# Substitutions in a minibinder against PCu(A)C

The target is the copper chaperone PCu(A)C from Oceanospirillales, possibly a single domain of it.

Target sequence: MRLHRFILTLLCGLSLSATVSASEELIISEGWVRVTPPGATNSAAYMTITNRSDTPLTLVAARTSTASMTQLHQSKMEMGMMKMEQQAEGIKLAAQSTLELKPGGYHVMLMGVTSPLNEGDQVMLVLEFSDGALRELLLPVLSQSPGQLPAATMTH

Starting binder: SAFAEYIIELLGFYILAQGIFATSFPVTEELLKEVVDKFRDAIKKNLGLSDEEVEKEAKKFLEEVKSQ

Here is the predicted structure of the unmutated complex.
């Protein structure tokens, strides 16, 4: 029967399309971790995540051996209140969009850091996305955002 | 502003260090003073501010919080 042969060919074509969409369509840049302030056992990781694909994603988890626990958080000020909300369902990243993880907003909270984080240190962070993709990042520990550093020191 | 962003970050670190699992809390003058006093050296170093500039920025932040 000609119909079931066409159905088989169509299914193979769809599989190939899915593999192509995974290449350079998710870009993570300007990643860094805050030096630990004296007396703090927590820190945070920041970055810019750009989804250039037509498929929405969710950042569902982050992991590092540098901290006892990591959580995705959003901080914001509303009507004189500070809100600090864990993003237990992850952070949505729409198709063709950019998500900023930045101080005072979305961030990866590093809880129970095992040793002080000093400028010049590096933190390995693994991000997990809703499509099962993992991204391994080696992040510099800095006292300020890399976008505010001299150009010769760091590029995106 | 860079000061406001860092103070929000430090407020979070301070509350978690107290063992408080709160999702929302008021930013009072007293709490802001506690955070600034605890992290003054880090604020000065990270933002390149003098003590006088830290106090000025803290007052500005509190006024902005009150006006929301």
């Amino acid at each position: 029967m000609r119909l079931h042969r066409f159905i088989l060919t169509l299914l193979c074509g769809l599989s190939l399309s899915a593999t192509v969409s995974a290449s350079e369509e998710l870009i993570i840049s300007e990643g860094w971790v805050r030096v630990t302030p004296p007396g703090a056992t927590n820190s945070a990781a920041y970055m810019t995540i750009t989804n250039r694909s037509d498929t929405p994603l969710t950042l569902v988890a982050a992991r590092t051996s540098t901290a006892s626990m990591t959580q995705l958080h959003q901080s914001k000020m509303e009507m004189g209140m500070m809100k600090m909300e864990q993003q237990a369902e992850g952070i949505k990243l729409a198709a063709q969009s950019t998500l900023e993880l930045k101080p005072g907003g979305y961030h990866v909270m590093l809880m129970g850091v095992t040793s002080p984080l000093n400028e010049g240190d590096q933190v390995m962070l693994v991000l997990e996305f809703s499509d099962g993709a993992l991204r391994e990042l080696l992040l510099p520990v800095l006292s300020q955002s890399p976008g505010q550093l001299p150009a010769a020191t760091m590029t995106h | 502003s860079a000061f406001a962003e860092y103070i929000i970050e430090l407020l979070g670190f301070y509350i978690l260090a107290q063992g408080i699992f709160a999702t929302s809390f008021p930013v009072t003058e007293e709490l802001l003073k506690e955070v600034v006093d605890k992290f003054r050296d880090a604020i000065k170093k990270n933002l390149g501010l003098s003590d006088e500039e830290v106090e000025k920025e803290a007052k500005k932040f509190l006024e902005e919080v009150k006006s929301q």

All structures and binding effects here are computed predictions, not experimental measurements.

## Candidate 1: I8V/E9A/L11Y/F13H

Problem: Binder Ile8 and Leu11 touch target Met82, Glu9 bonds to target Arg34 and Tyr46, and Phe13 rests against target Asn42. Do these substitutions make the binder stick better?

Solution: No, predicted binding is far worse. No reliable pose emerges to show why, though alanine cannot keep Glu9's salt bridge.

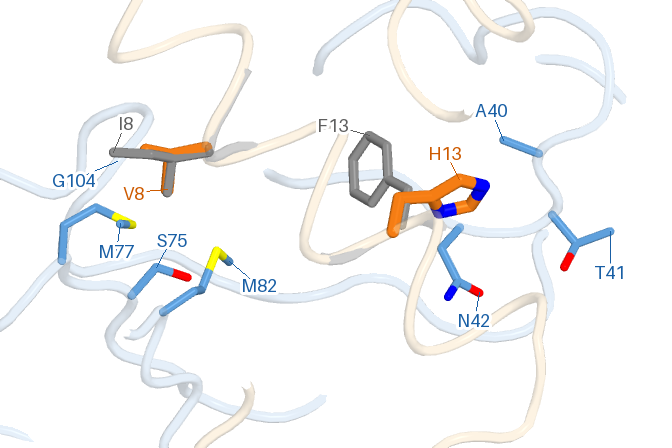
F13H and I8V on the baseline pose near target Asn42 and Met82, with old side chains gray, new ones orange and target residues blue. The close-ups each come from a single predicted structure, whose polar contacts are dashed; a bond that most other predictions lack is treated as absent in the text.

## Candidate 2: Y6V/I8P/N46H

Problem: Binder Tyr6 touches target Arg34, Ile8 target Met77, Met82 and Gly104, and Asn46 target Ser143. How is binding affected?

Solution: Very negatively, in the prediction. His46 adds target Val35, but Val6 scarcely reaches Arg34 and Pro8 keeps only Met82. Proline may also distort the first helix.

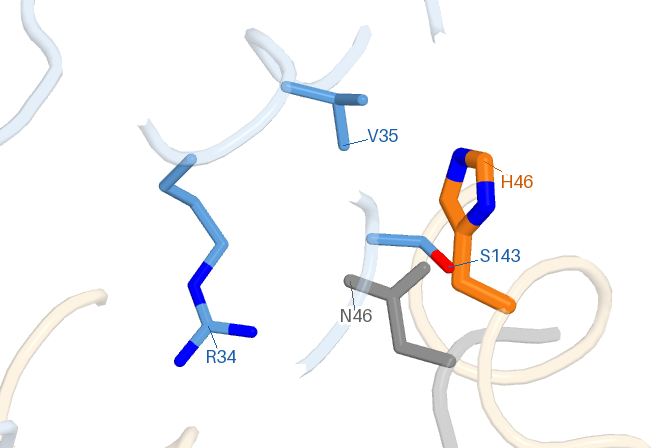
N46H beside target Arg34, Val35 and Ser143.

## Candidate 3: I8V/L16E/F25V/Q68E

Problem: Binder Ile8, Leu16 and Phe25 lie against target methionines, while Gln68 grazes target Met79. Is this candidate better, worse or the same?

Solution: About the same, as modelled. The pose shifts, and Glu16 hydrogen-bonds to target His73 and His107, perhaps offsetting packing lost by binder Glu5 and Tyr6.

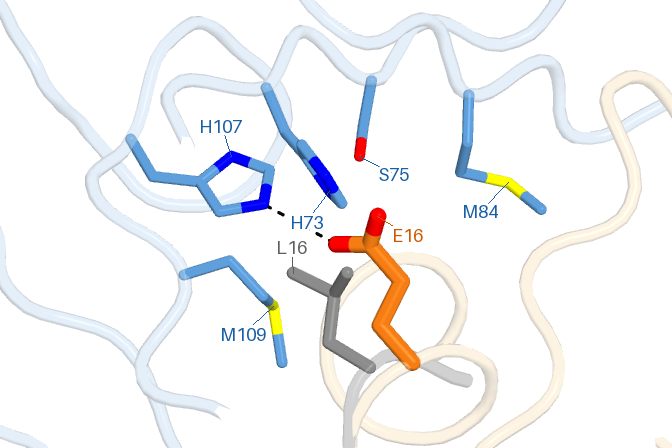
L16E near target His73, Met84 and His107.

## Candidate 4: E5K/E9D/V27L

Problem: Binder Glu5 touches target Pro103, Glu9 pairs with target Arg34, and Val27 meets target Met77 and Met82. Does this candidate hold on differently?

Solution: Yes, its predicted hold is much weaker. Without a dependable pose, the cause stays unclear.

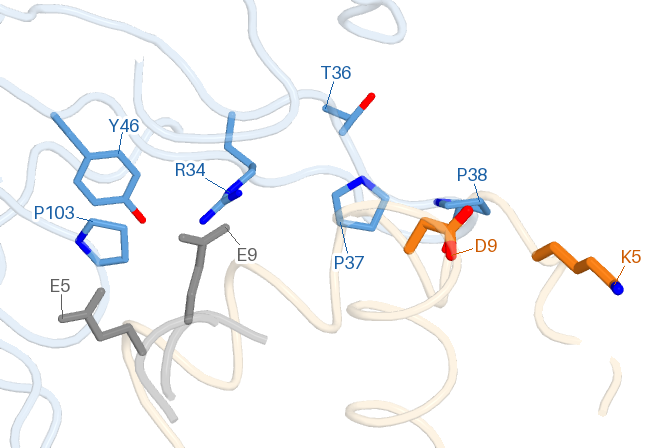
E9D and E5K on the baseline pose near target Arg34, Tyr46 and Pro103.

## Candidate 5: F39L

Problem: Phe39, in the binder's second helix, rests on target Pro37. Is leucine a gain, loss or wash?

Solution: A predicted loss. Leu39 hardly reaches Pro37, and binder Leu10 loses it too, suggesting that an aromatic ring covers this proline better.

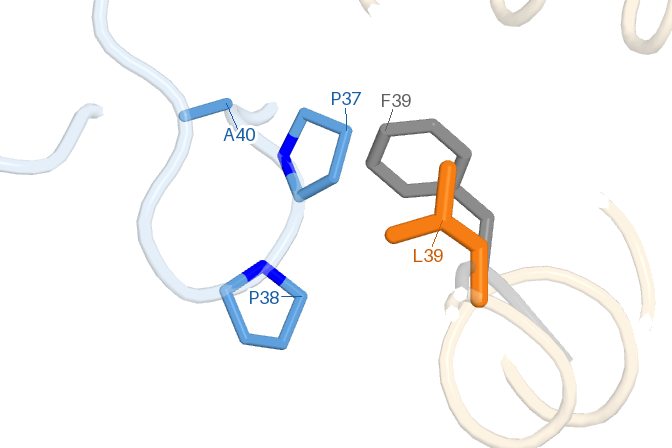
F39L beside target Pro37 and Pro38.

## Candidate 6: E9D

Problem: Glu9, in the binder's first helix, salt-bridges target Arg34 and hydrogen-bonds to target Tyr46. Does shortening it strengthen binding?

Solution: Yes, stronger binding is predicted, and this becomes the baseline. Asp9 keeps both bonds, while binder Ala2 reaches target Gln144 and Asn46 gains a backbone hydrogen bond to target Ser143. The shorter acid may seat the helix better, a benefit hidden in candidate 4.

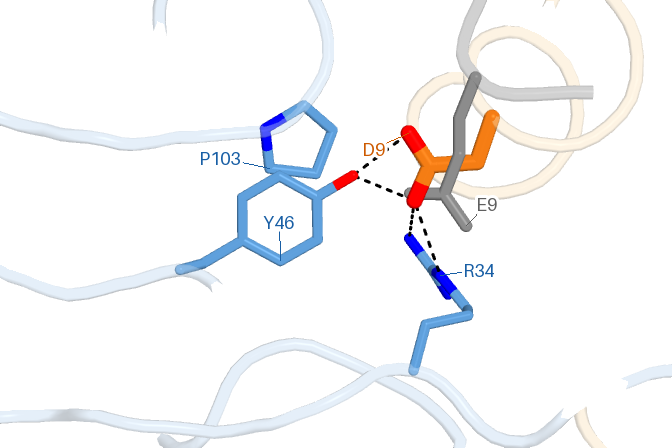
E9D with target Arg34, Tyr46 and Pro103.

## Candidate 7: S24T

Problem: Ser24, on the binder's strand, only brushes target Met81 through Lys83. Does threonine improve binding?

Solution: No, computed binding worsens. Thr24 contacts Met81 and Lys83, but binder Asn46 loses its hydrogen bond to target Ser143, which may outweigh the added packing.

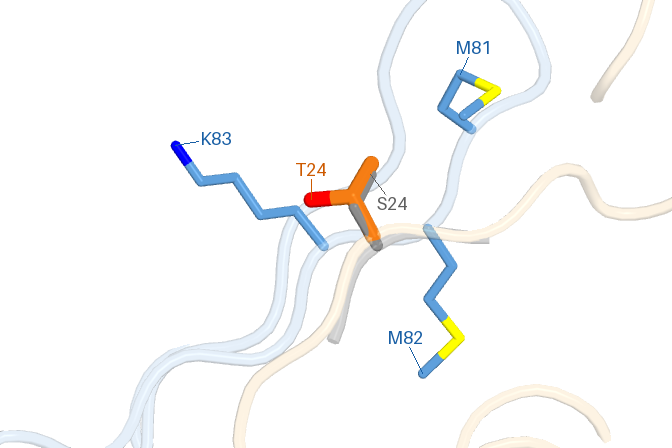
S24T beside target Met81, Met82 and Lys83.

## Candidate 8: F21Y

Problem: Binder loop residue Phe21 makes no lasting target contact. How does adding a hydroxyl affect binding?

Solution: Hardly at all, by prediction. Tyr21 also stays clear of the target, which probably explains it.

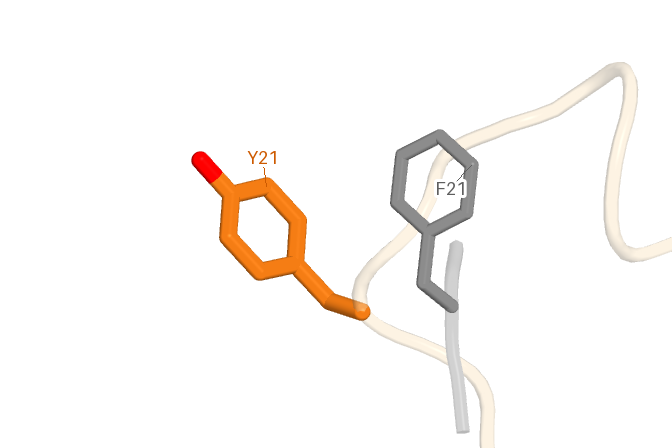
F21Y, with no target residue close enough to draw.

## Candidate 9: G12M/F21Y/F39Y/N46D

Problem: Binder Gly12 skims target Met82 and Met84, Phe21 lacks a steady partner, Phe39 touches target Pro37, and Asn46 meets target Ser143. Is this better, worse or the same?

Solution: Better, as modelled, and all four substitutions join the baseline. Met12 reaches target Met84, His107 and Met109, while Tyr39 and Asp46 keep the old contacts. Methionine plausibly fills a hydrophobic gap left by glycine, though its effect is not isolated.

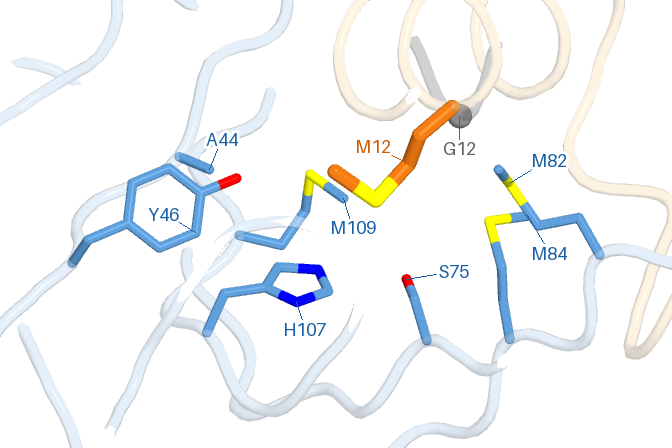
G12M among target Met82, Met84, His107 and Met109.

## Candidate 10: L16A

Problem: Leu16, in the binder's first helix, contacts target Asn42 and Met109. Does alanine change the hold?

Solution: Not really; predicted binding is similar, and the baseline stays. Ala16 only grazes both residues, so that packing seems dispensable.

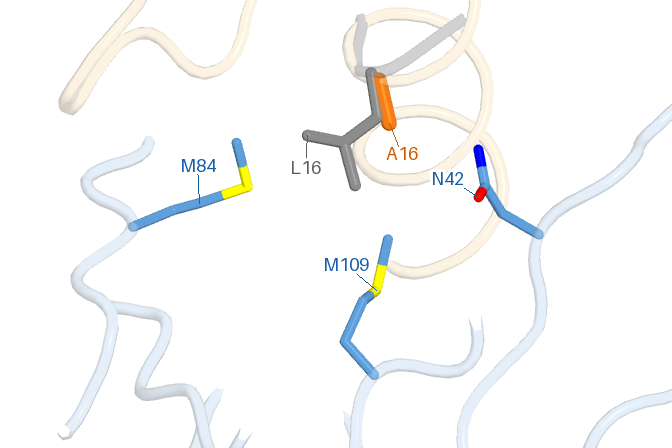
L16A near target Asn42, Met84 and Met109.

## Candidate 11: Y6F/F13D/V27H

Problem: Binder Tyr6 brushes target Arg34, Phe13 covers Arg34 and target Asn42 through Ala44, and Val27 touches target Met77. Gain, loss or wash?

Solution: A large predicted loss, with no trustworthy pose. Putting polar groups at two hydrophobic contact positions may be responsible.

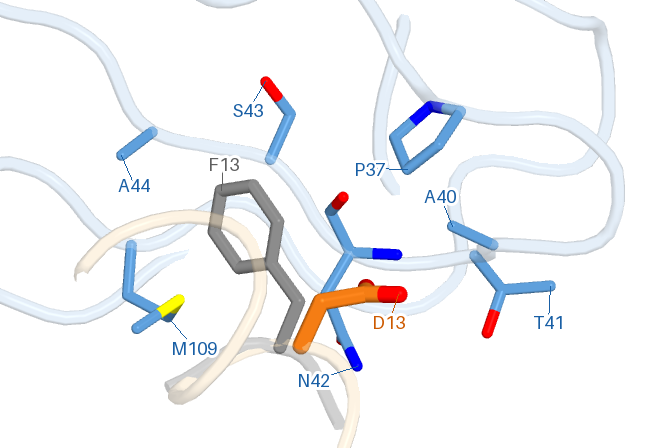
F13D on the baseline pose near target Asn42, Ser43 and Ala44.

## Candidate 12: I8L/F13E/A17L

Problem: Binder Ile8 touches target Met82 and Gly104, Phe13 lies along target Asn42 through Ala44, and Ala17 skims Asn42. Does stronger binding result?

Solution: No, modelled binding weakens sharply. In a shifted pose, Glu13 bonds to target Arg34 and Tyr46, and binder Ala2 and Glu5 lose contacts. A second acid seeking Asp9's partners may pull the helix out of place.

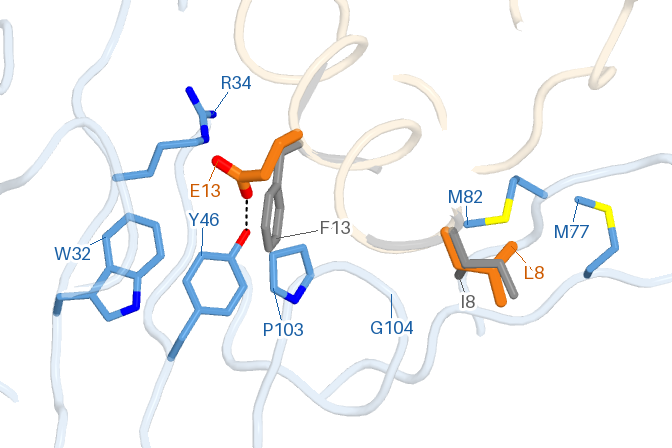
F13E and I8L with target Arg34, Tyr46, Met77 and Met82.

## Candidate 13: E5Q/L16I/Y39P

Problem: Binder Glu5 contacts target Arg34 and Pro103, Leu16 target Asn42 and Met109, and Tyr39 target Pro37. Does this candidate stick better?

Solution: No, it is predicted to bind far worse. Gln5 and Pro39 lose steady contact, and Ile16 merely brushes target Met84. Proline removes the aromatic ring and may disrupt the second helix.

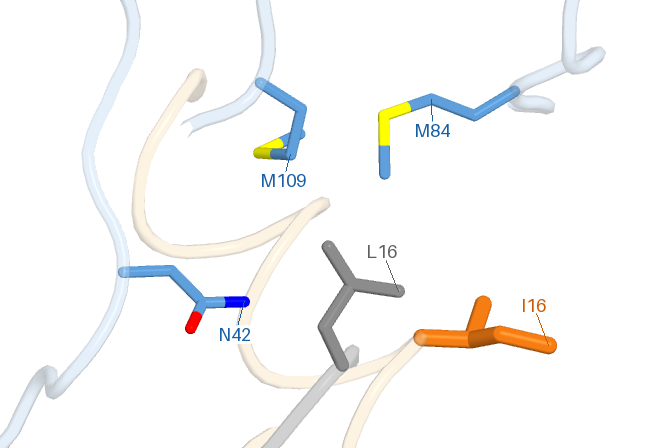
L16I near target Asn42, Met84 and Met109.

## Candidate 14: E5V/L47F/Q68F

Problem: Binder Glu5 hydrogen-bonds with target Arg34, while Leu47 grazes target Ser143 and Gln68 target Met77. How is binding affected?

Solution: Very negatively, as computed. Phe47 gains target Gln144 and Phe68 gains Met77, but Val5 lacks the hydrogen bond, and binder Ala2 and Ile8 lose packing. The bulky rings may displace more useful contacts.

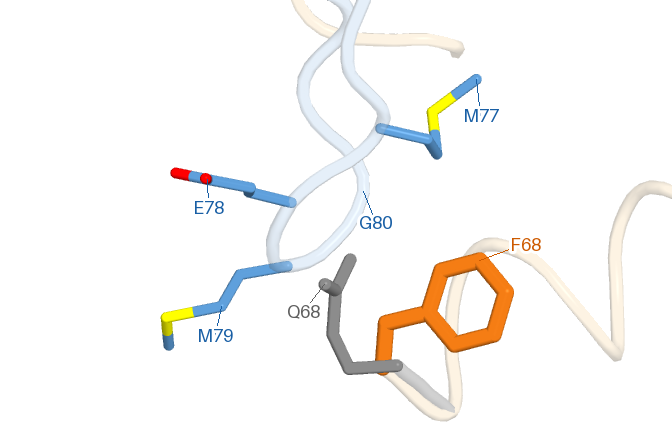
Q68F beside target Met77 through Gly80.

## Candidate 15: D9E/F13Y/V27I/Y39F

Problem: Binder Asp9 pairs with target Arg34, Phe13 covers target Asn42 through Ala44, Val27 touches target Met77, and Tyr39 target Pro37. Better, worse or the same?

Solution: Far worse, by prediction. Glu9 keeps the salt bridge, Tyr13 hydrogen-bonds to the target backbone, and Ile27 adds target Met82. These contacts do not explain the drop, though undoing E9D may contribute.

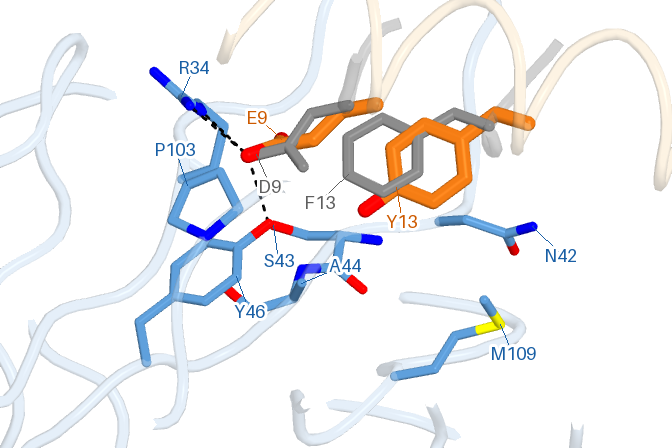
F13Y and D9E with target Arg34, Ser43, Ala44 and Tyr46.

## Candidate 16: L16A/A22D/S24T

Problem: Binder Leu16 touches target Asn42 and Met109, loop residue Ala22 skims target Met84, and Ser24 meets target Lys83. Does the hold change?

Solution: Yes, the predicted hold improves, making this the baseline. Asp22 contacts target Glu85 and hydrogen-bonds to target Gln86's backbone, Thr24 meets target Met81, and binder Tyr21 now engages target His73 and Met109. Alone, L16A is neutral and S24T hurts an earlier baseline, so loop anchoring is a plausible reason, although A22D is never tested separately.

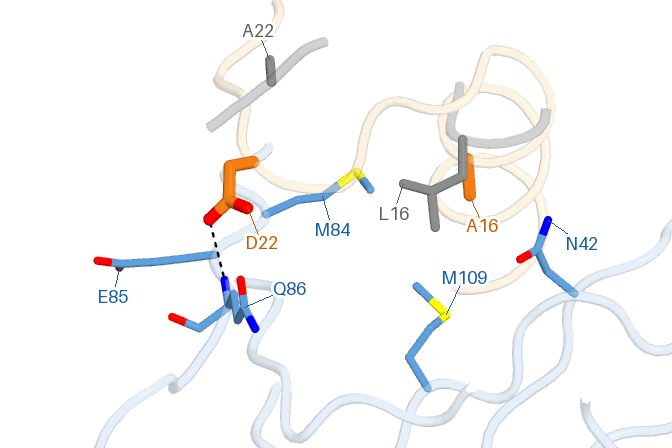
L16A and A22D near target Met84, Glu85, Gln86 and Met109.

## Candidate 17: Y21L

Problem: Binder Tyr21 lies against target Met109 and Met111, and its backbone bonds to target His73. Gain, loss or wash?

Solution: A predicted wash, so tyrosine stays. Leu21 retains His73 and Met111, suggesting that the ring is optional.

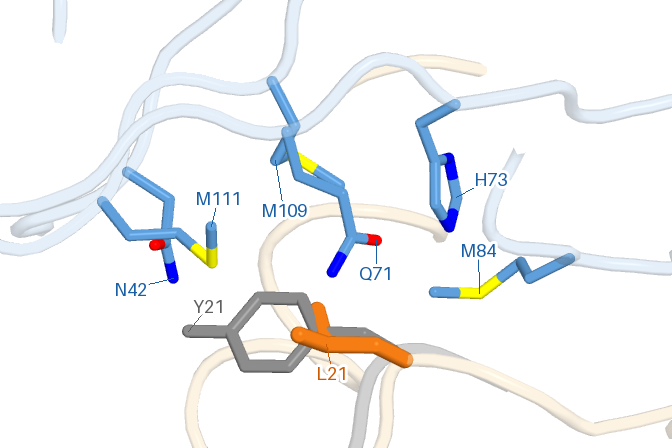
Y21L near target His73, Met109 and Met111.

## What this target wants

The best design is candidate 16, which carries E9D/G12M/L16A/F21Y/A22D/S24T/F39Y/N46D and is predicted to bind far better than the start.

Final binder: SAFAEYIIDLLMFYIAAQGIYDTTFPVTEELLKEVVDKYRDAIKKDLGLSDEEVEKEAKKFLEEVKSQ

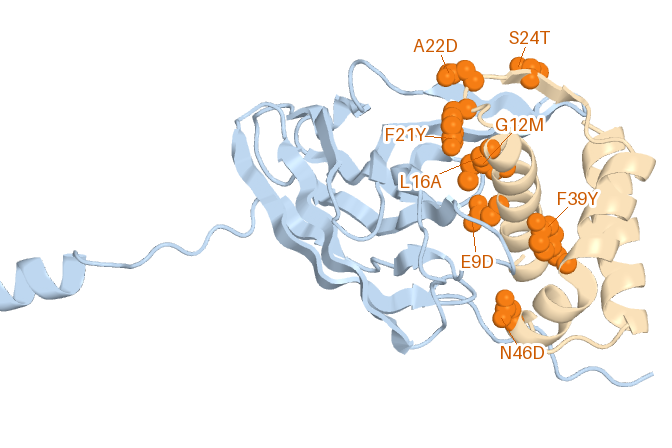
The final complex, with the target pale blue, the binder pale orange and substituted side chains as orange spheres.

On the binder's first helix, the predictions favor a short acid at position 9 for target Arg34 and Tyr46. Grouped substitutions also support methionine at 12 against target Met84 and Met109, and phenylalanine at 13 along target Asn42 through Ala44. On the second helix, they favor an aromatic ring at 39 over target Pro37.

Binder Thr23, Phe25 and Val27 pair backbones with target Met84, Met82 and Gly80, and the favored design extends this contact through Asp22 to target Gln86. Binder positions 16 and 21 tolerate some variety.

The predictions disfavor combinations containing helix prolines, acids at 13, or replacements of binder Glu5 or Val27. Extra contacts seem of little use when they cost existing ones.